# Fitting a nanobody to a Caulobacter DUF2190 protein

How does a binder cover a greasy patch while accommodating the charges around it? This site on a DUF2190 domain-containing protein from Caulobacter combines alanine, leucine and valine side chains with both acidic and basic neighbours. Our binder is a nanobody (VHH). Every structure and binding change here is a computer prediction, not a measurement.

Target sequence: MTIYSEARAAAIRLLAPVGSNPDAAGQVATLTYQPAGVYDPTTGGVTSPAPVVQTISGVEKAIKVDRVNGTTILAGDSEFVMSPVTTSGADVQLPDDLPLQATLELADGTVKAVVGPLQPKRPAGLLISATLQLRGAS

Starting nanobody, our first lead: QVQLQESGGGLVQPGGSLRLSCIASGRTDNIFTVGWFRQVPGKERTFVSGILWLYGSAYYVNSVKGRFTISRDRAKNTVYLQMNSLKPEDTAVYYCAADEDVFDFDYWGQGTQVTVSS

The predicted pose of the binder on its target:
Amino acid sequence: MTIYSEARAAAIRLLAPVGSNPDAAGQVATLTYQPAGVYDPTTGGVTSPAPVVQTISGVEKAIKVDRVNGTTILAGDSEFVMSPVTTSGADVQLPDDLPLQATLELADGTVKAVVGPLQPKRPAGLLISATLQLRGAS
Amino acid sequence: QVQLQESGGGLVQPGGSLRLSCIASGRTDNIFTVGWFRQVPGKERTFVSGILWLYGSAYYVNSVKGRFTISRDRAKNTVYLQMNSLKPEDTAVYYCAADEDVFDFDYWGQGTQVTVSS
Repeated sequence: MTIYSEARAAAIRLLAPVGSNPDAAGQVATLTYQPAGVYDPTTGGVTSPAPVVQTISGVEKAIKVDRVNGTTILAGDSEFVMSPVTTSGADVQLPDDLPLQATLELADGTVKAVVGPLQPKRPAGLLISATLQLRGAS
Repeated sequence: QVQLQESGGGLVQPGGSLRLSCIASGRTDNIFTVGWFRQVPGKERTFVSGILWLYGSAYYVNSVKGRFTISRDRAKNTVYLQMNSLKPEDTAVYYCAADEDVFDFDYWGQGTQVTVSS
């Protein structure tokens, strides 16, 4: 067992939804994003694919005040540390560039914007976790 | 920057118990995960157990499950590893590690030797 395969196994178990195993600490959340439009050479136009909707799990953590800069990180922003797998056990699909309109619906029904770049933890090509920066509706 | 200091290692007979401590200092308010690792000379450092700092949820590799218990005391900035039913194969240098992201350990202690021998 490599250190990274055990880290991934630990992340999956501990960030799983509360109640799914005795050690799970995660909340269920719904990640929605709109994939980039696809050029159709037969029409010369751009086709908009359906939104990608994934049921994920993880934990929200506060962003420390000393990281707040008033531009890219605003007061009230938080981070969501997510499992590398969906609640069904499939690998989470994360685009190279997450669209500005990506959202995360938390377990309490609160919907937040996903802002800034993705922060995947992928040592040796193995996804351990990713961190989403969240911003409330303005 | 977080500094970690392990203590509690030593020599113990098979079947015995030890409790390791890891005291964190510095910017400890950013810690997300704390873990214990061990290393036998000539081999890679291996994961033993980890705990989510805020939630107390714990993970154990199969070889120690049921024998080792990780816990934390946030008021004392300390993580413990209670090691019971120790076996000679548990002999190693044990390292405490911490991170600000899930299981991406940036901060390491200097290690404490555990020797299980009759």

Numbering runs sequentially along each chain, without an antibody scheme. Each design mutates the current lead, and residues are the nanobody's unless marked as the target's.

## Design 1

Is p.Leu52Val with p.Tyr55Asp, both in CDR2, a gain-of-affinity change?

Result: No, predicted affinity falls sharply. In the lead, Leu52 rests on target Leu14, while Tyr55 covers target Ala25 and Val59 and hydrogen-bonds to the target's Glu60 backbone. The variant has no reliable placement. Both side chains shrink and one gains a charge, plausibly leaving nonpolar surface uncovered.

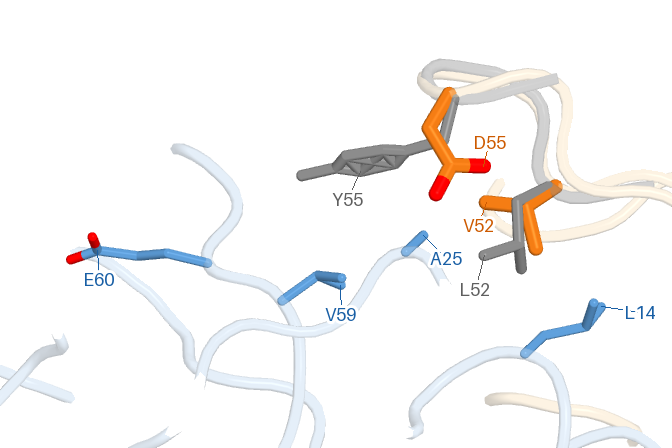
Mutations p.Leu52Val and p.Tyr55Asp, overlaid on the lead's pose near target Leu14 and Val59, with old side chains gray, new ones orange and target residues blue. The close-ups each come from a single predicted structure, whose polar contacts are dashed; the text goes by what most predictions agree on, which may be fewer bonds.

## Design 2

Would p.Glu100Asp with p.Val102Pro, in CDR3, be a gain or a loss for binding?

Result: A predicted gain, and both mutations carry forward. Asp100 loses the backbone hydrogen bond to target Lys61. Pro102 keeps valine's contact with target Val81 but leaves target Leu15, which Phe32 and Phe103 now reach. Repacking may outweigh the lost bond, though neither mutation can be credited alone.

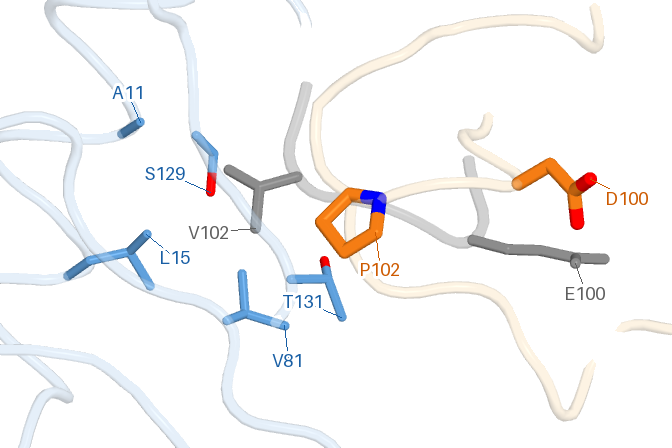
Mutations p.Glu100Asp and p.Val102Pro near target Leu15 and Val81.

## Design 3

Where does p.Ser57Pro with p.Ala58Pro, in CDR2, land relative to the current lead?

Result: Far below it in predicted binding. Pro57 still touches target Asp23 but loses serine's hydrogen bond to its backbone, and contact at position 58 stays marginal. Tyr55 leaves target Ala25 while gaining a hydrogen bond. Consecutive prolines may constrain the loop too much.

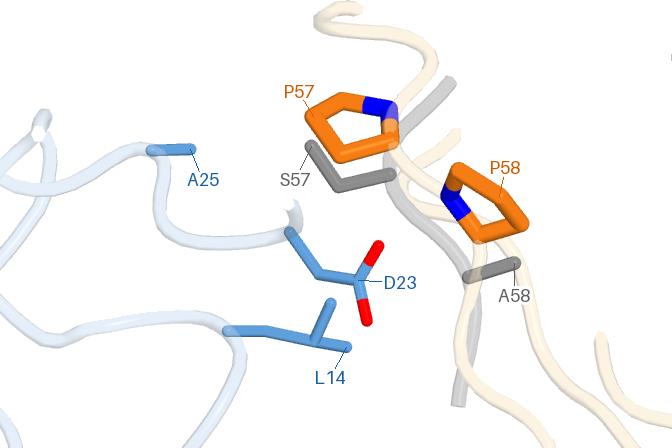
Mutations p.Ser57Pro and p.Ala58Pro near target Leu14 and Asp23.

## Design 4

Does p.Asn30Ser in CDR1 with p.Phe105Gly in CDR3 raise affinity?

Result: No, predicted affinity is about the same, and the lead stays. Position 30 only grazes target Lys64 either way, and neither residue at 105 holds a lasting contact. Elsewhere, CDR3 gains hydrogen bonds while Phe103 loses packing, changes that may cancel.

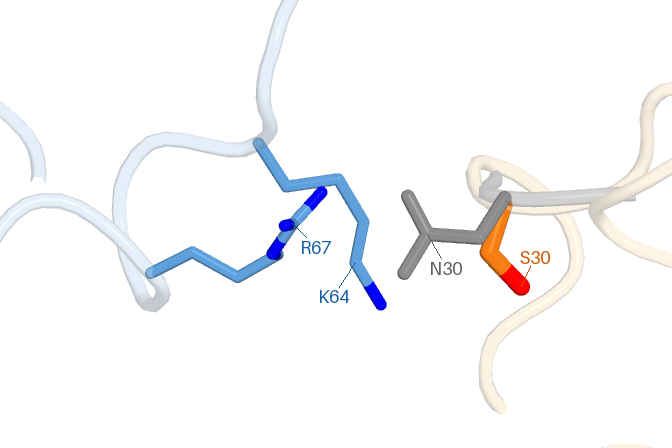
Mutation p.Asn30Ser near target Lys64 and Arg67.

## Design 5

Would p.Asn30Ser with CDR3's p.Asp104Ser help or hurt binding?

Result: Neither, by prediction, so the lead stands. Ser30 again skims target Lys64, and Ser104 gives up the salt bridge to target Lys121. That bridge may be dispensable, or new backbone hydrogen bonds from Asp29 and Asp100 may compensate.

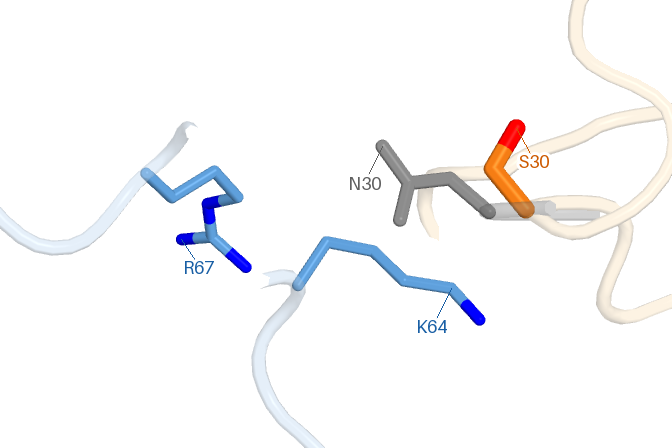
Mutation p.Asn30Ser beside target Lys64 and Arg67.

## Design 6

Where does p.Asp29Glu in CDR1 with p.Tyr59Phe in CDR2 rank against the current lead?

Result: Below it in modelled binding. Glu29 keeps aspartate's contact with target Lys64 and escapes the like charge of target Asp66. Phe59 preserves packing along the target helix from Ala9 to Leu14, but lacks the hydroxyl that bonds to target Glu6, the likelier cost.

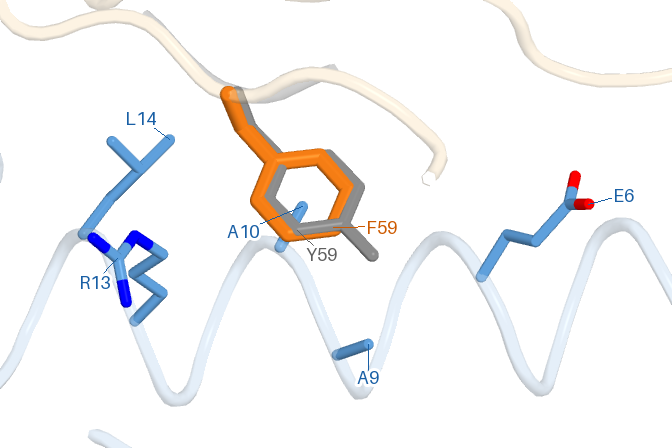
Mutation p.Tyr59Phe near target Glu6, Arg13 and Leu14.

## Design 7

Is p.Arg27Gln in CDR1 with p.Ala58His in CDR2 a gain-of-affinity change?

Result: No, it reduces predicted affinity. His58 turns a glancing contact into a hydrogen bond with target Asp23, but neutral Gln27 forfeits arginine's salt bridge to target Asp66. Losing that charge pair, along with some phenylalanine packing, may outweigh the new bond.

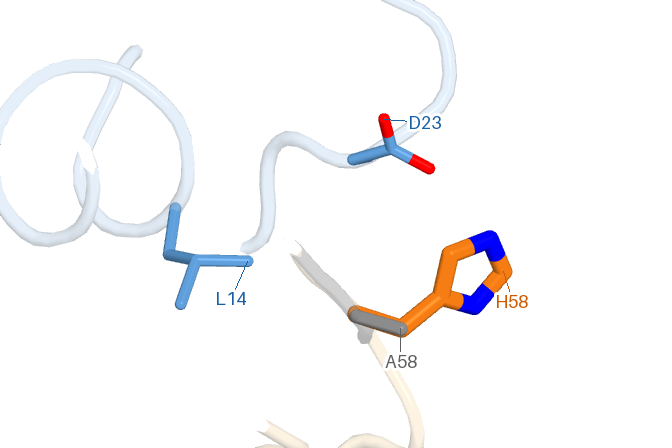
Mutation p.Ala58His near target Leu14 and Asp23.

## Design 8

Would p.Leu52Trp in CDR2 with p.Asp104Gln in CDR3 be a gain or a loss?

Result: A large predicted loss. The mutations replace the side chains meeting target Leu14 and Lys121, and no dependable complex emerges. Since design 5 tolerates losing the Lys121 bridge, crowding by tryptophan is the stronger suspect.

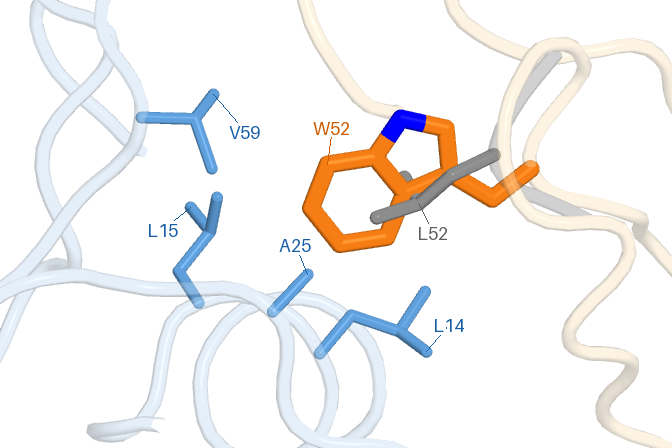
Mutation p.Leu52Trp near target Leu14 and Leu15.

## Design 9

Where does p.Leu52Ala with p.Tyr59Val, in CDR2, land against the current lead?

Result: Far below it in predicted binding. Both original side chains cover target Leu14, and Tyr59 also bonds to target Glu6. The variant's position is uncertain, but such short replacements probably cannot reach the helix as well.

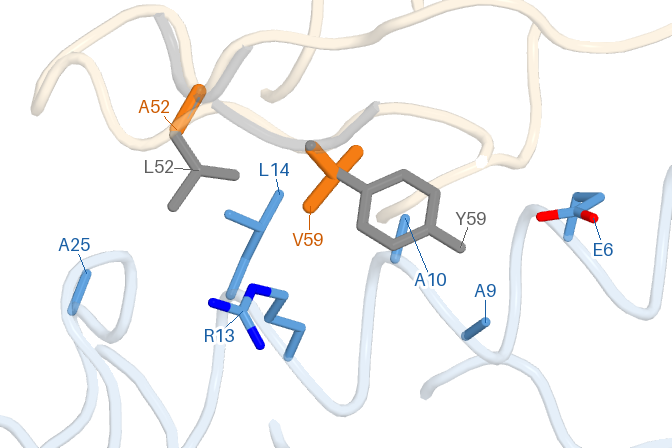
Mutations p.Leu52Ala and p.Tyr59Val, overlaid on the lead's pose near target Glu6 and Leu14.

## Design 10

Does p.Phe32Tyr in CDR1 with p.Asp104Trp in CDR3 improve affinity?

Result: No, computed affinity drops steeply. Tyr32 keeps target Val59 and Val81 but exchanges target Leu15 for Lys61. Trp104 trades its salt bridge for broad packing that includes target Ile128, which Phe103 loses. The contacts do not readily explain so large a fall.

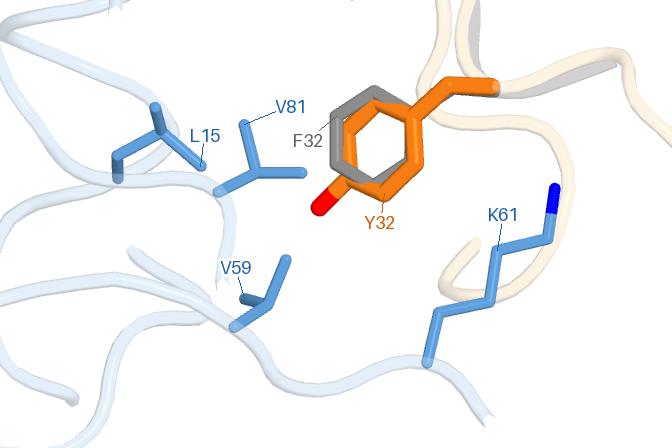
Mutation p.Phe32Tyr near target Leu15, Val59 and Val81.

## Design 11

Would p.Leu52Ile in CDR2 with p.Phe103Leu in CDR3 strengthen or weaken binding?

Result: Predicted binding weakens greatly, and no credible pose remains. In the lead, Phe103 lies against target Ala10, Ala11, Leu15 and Ile128. Leucine lacks its flat ring, and isoleucine branches earlier than the Leu52 that meets target Leu14. Hydrophobicity is conserved, so shape probably matters.

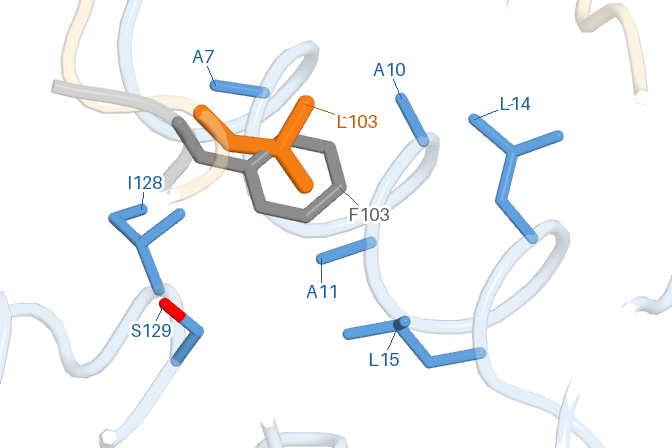
Mutation p.Phe103Leu near target Ala11, Leu15 and Ile128.

## Design 12

Where does p.Leu52Ile with p.Phe103Tyr fall relative to the current lead?

Result: Far below it in modelled binding, again without a trustworthy pose. Tyrosine keeps the ring but brings a hydroxyl to the same nonpolar patch. Because Ile52 is shared with design 11, it could account for both outcomes.

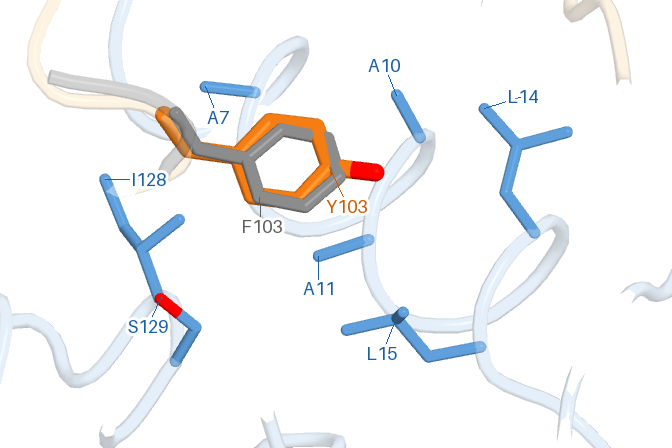
Mutation p.Phe103Tyr near target Ala11, Leu15 and Ile128.

## Design 13

Is p.Phe32Arg in CDR1 with p.Pro102Gly in CDR3 a gain-of-affinity change?

Result: No, predicted affinity plunges, and the binding geometry is unresolved. Both original residues lean on target Val81, with Phe32 also covering target Leu15 and Val59. Arginine brings charge to this greasy surface, while glycine removes packing and rigidity. Either could be responsible.

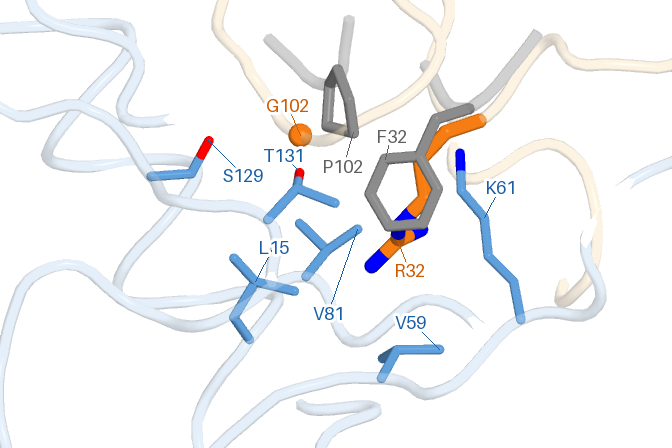
Mutations p.Phe32Arg and p.Pro102Gly near target Val59 and Val81.

## Design 14

Would p.Asn30His in CDR1 with p.Tyr59Trp in CDR2 be a gain or a loss?

Result: A heavy predicted loss. His30 touches target Arg67, whereas asparagine brushes target Lys64. Trp59 keeps target Ala10 and Leu14 but loses target Ala9, Arg13 and the Glu6 hydrogen bond. The larger ring apparently fits this helix less well.

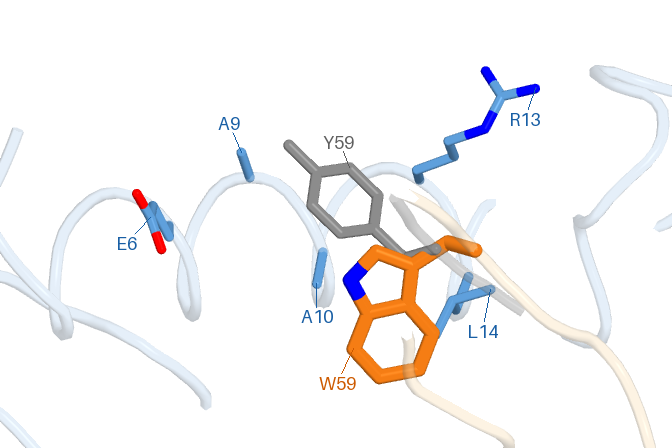
Mutation p.Tyr59Trp near target Glu6, Ala10 and Leu14.

## Design 15

Where does p.Asn30Asp in CDR1 with p.Ser57Gly in CDR2 land against the current lead?

Result: Above it in predicted binding, so both mutations carry forward. Asp30 takes over from Asp29 against target Lys64, offering a complementary charge. Gly57 surrenders serine's hydrogen bond to target Asp23, but the Ala58 backbone makes one instead, perhaps thanks to glycine's flexibility.

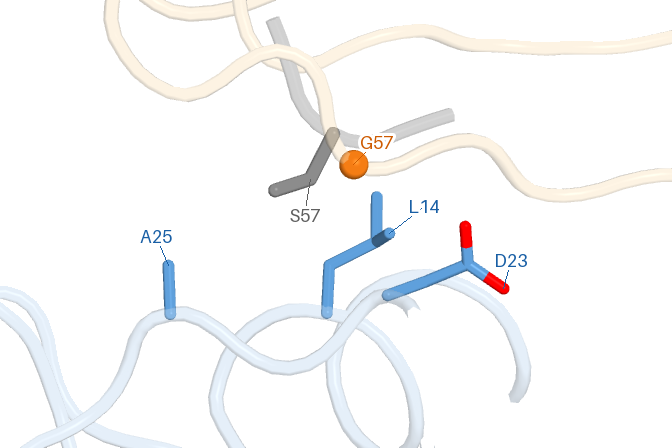
Mutation p.Ser57Gly near target Leu14 and Asp23.

## Design 16

Does p.Asp100Glu with p.Pro102Tyr, in CDR3, raise affinity?

Result: Yes, predicted affinity improves, and both are kept. Glu100 restores the backbone hydrogen bond to target Lys61. Whereas proline touches target Lys61 and Val81, Tyr102 packs against target Ala7, Ala11, Ile128 and Ser129, and hydrogen-bonds to both alanines' backbones. This may outweigh packing lost by Phe32 and Phe47, and Asp101's approach to the like charge of target Glu79.

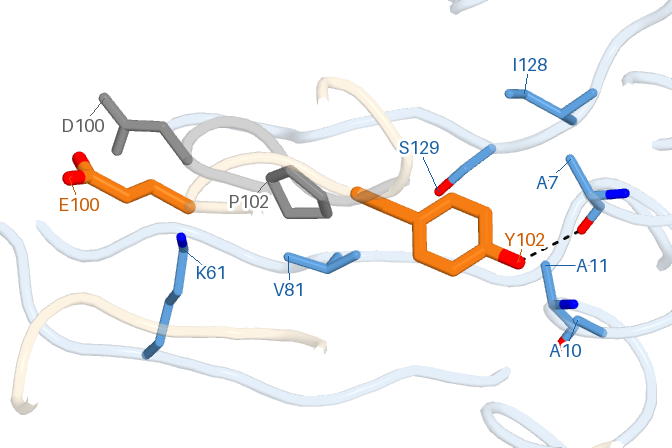
Mutations p.Asp100Glu and p.Pro102Tyr near target Ala7, Ala11, Lys61 and Ile128.

## What this target wants

Design 16 is the overall best, with a confidently modelled interface and far better predicted binding than the start. Its net mutations are p.Asn30Asp, p.Ser57Gly and p.Val102Tyr.

Final sequence: QVQLQESGGGLVQPGGSLRLSCIASGRTDDIFTVGWFRQVPGKERTFVSGILWLYGGAYYVNSVKGRFTISRDRAKNTVYLQMNSLKPEDTAVYYCAADEDYFDFDYWGQGTQVTVSS

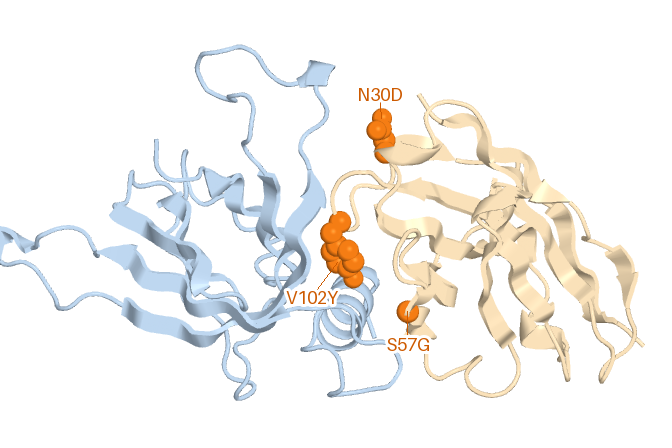
The final complex, with the target pale blue, the nanobody pale orange and side chains differing from the start as orange spheres.

The predictions favor a closely fitted nonpolar core: Leu52 on target Leu14, Phe32 and Tyr55 on target Val59, and Phe103 against target Ile3, Ala7 and Ile128. Tyrosines at 59 and 102 combine ring packing with hydrogen bonds to the target helix. At the rim, they favor Arg27 opposite target Asp66, Asp30 opposite target Lys64, and flexible glycine at 57. Asp104's salt bridge appears more negotiable.

They disfavor resizing or reshaping Leu52, replacing Tyr59, adding polarity at 32, and placing consecutive prolines in CDR2. Because every design changes two residues, these preferences for individual positions remain inferences.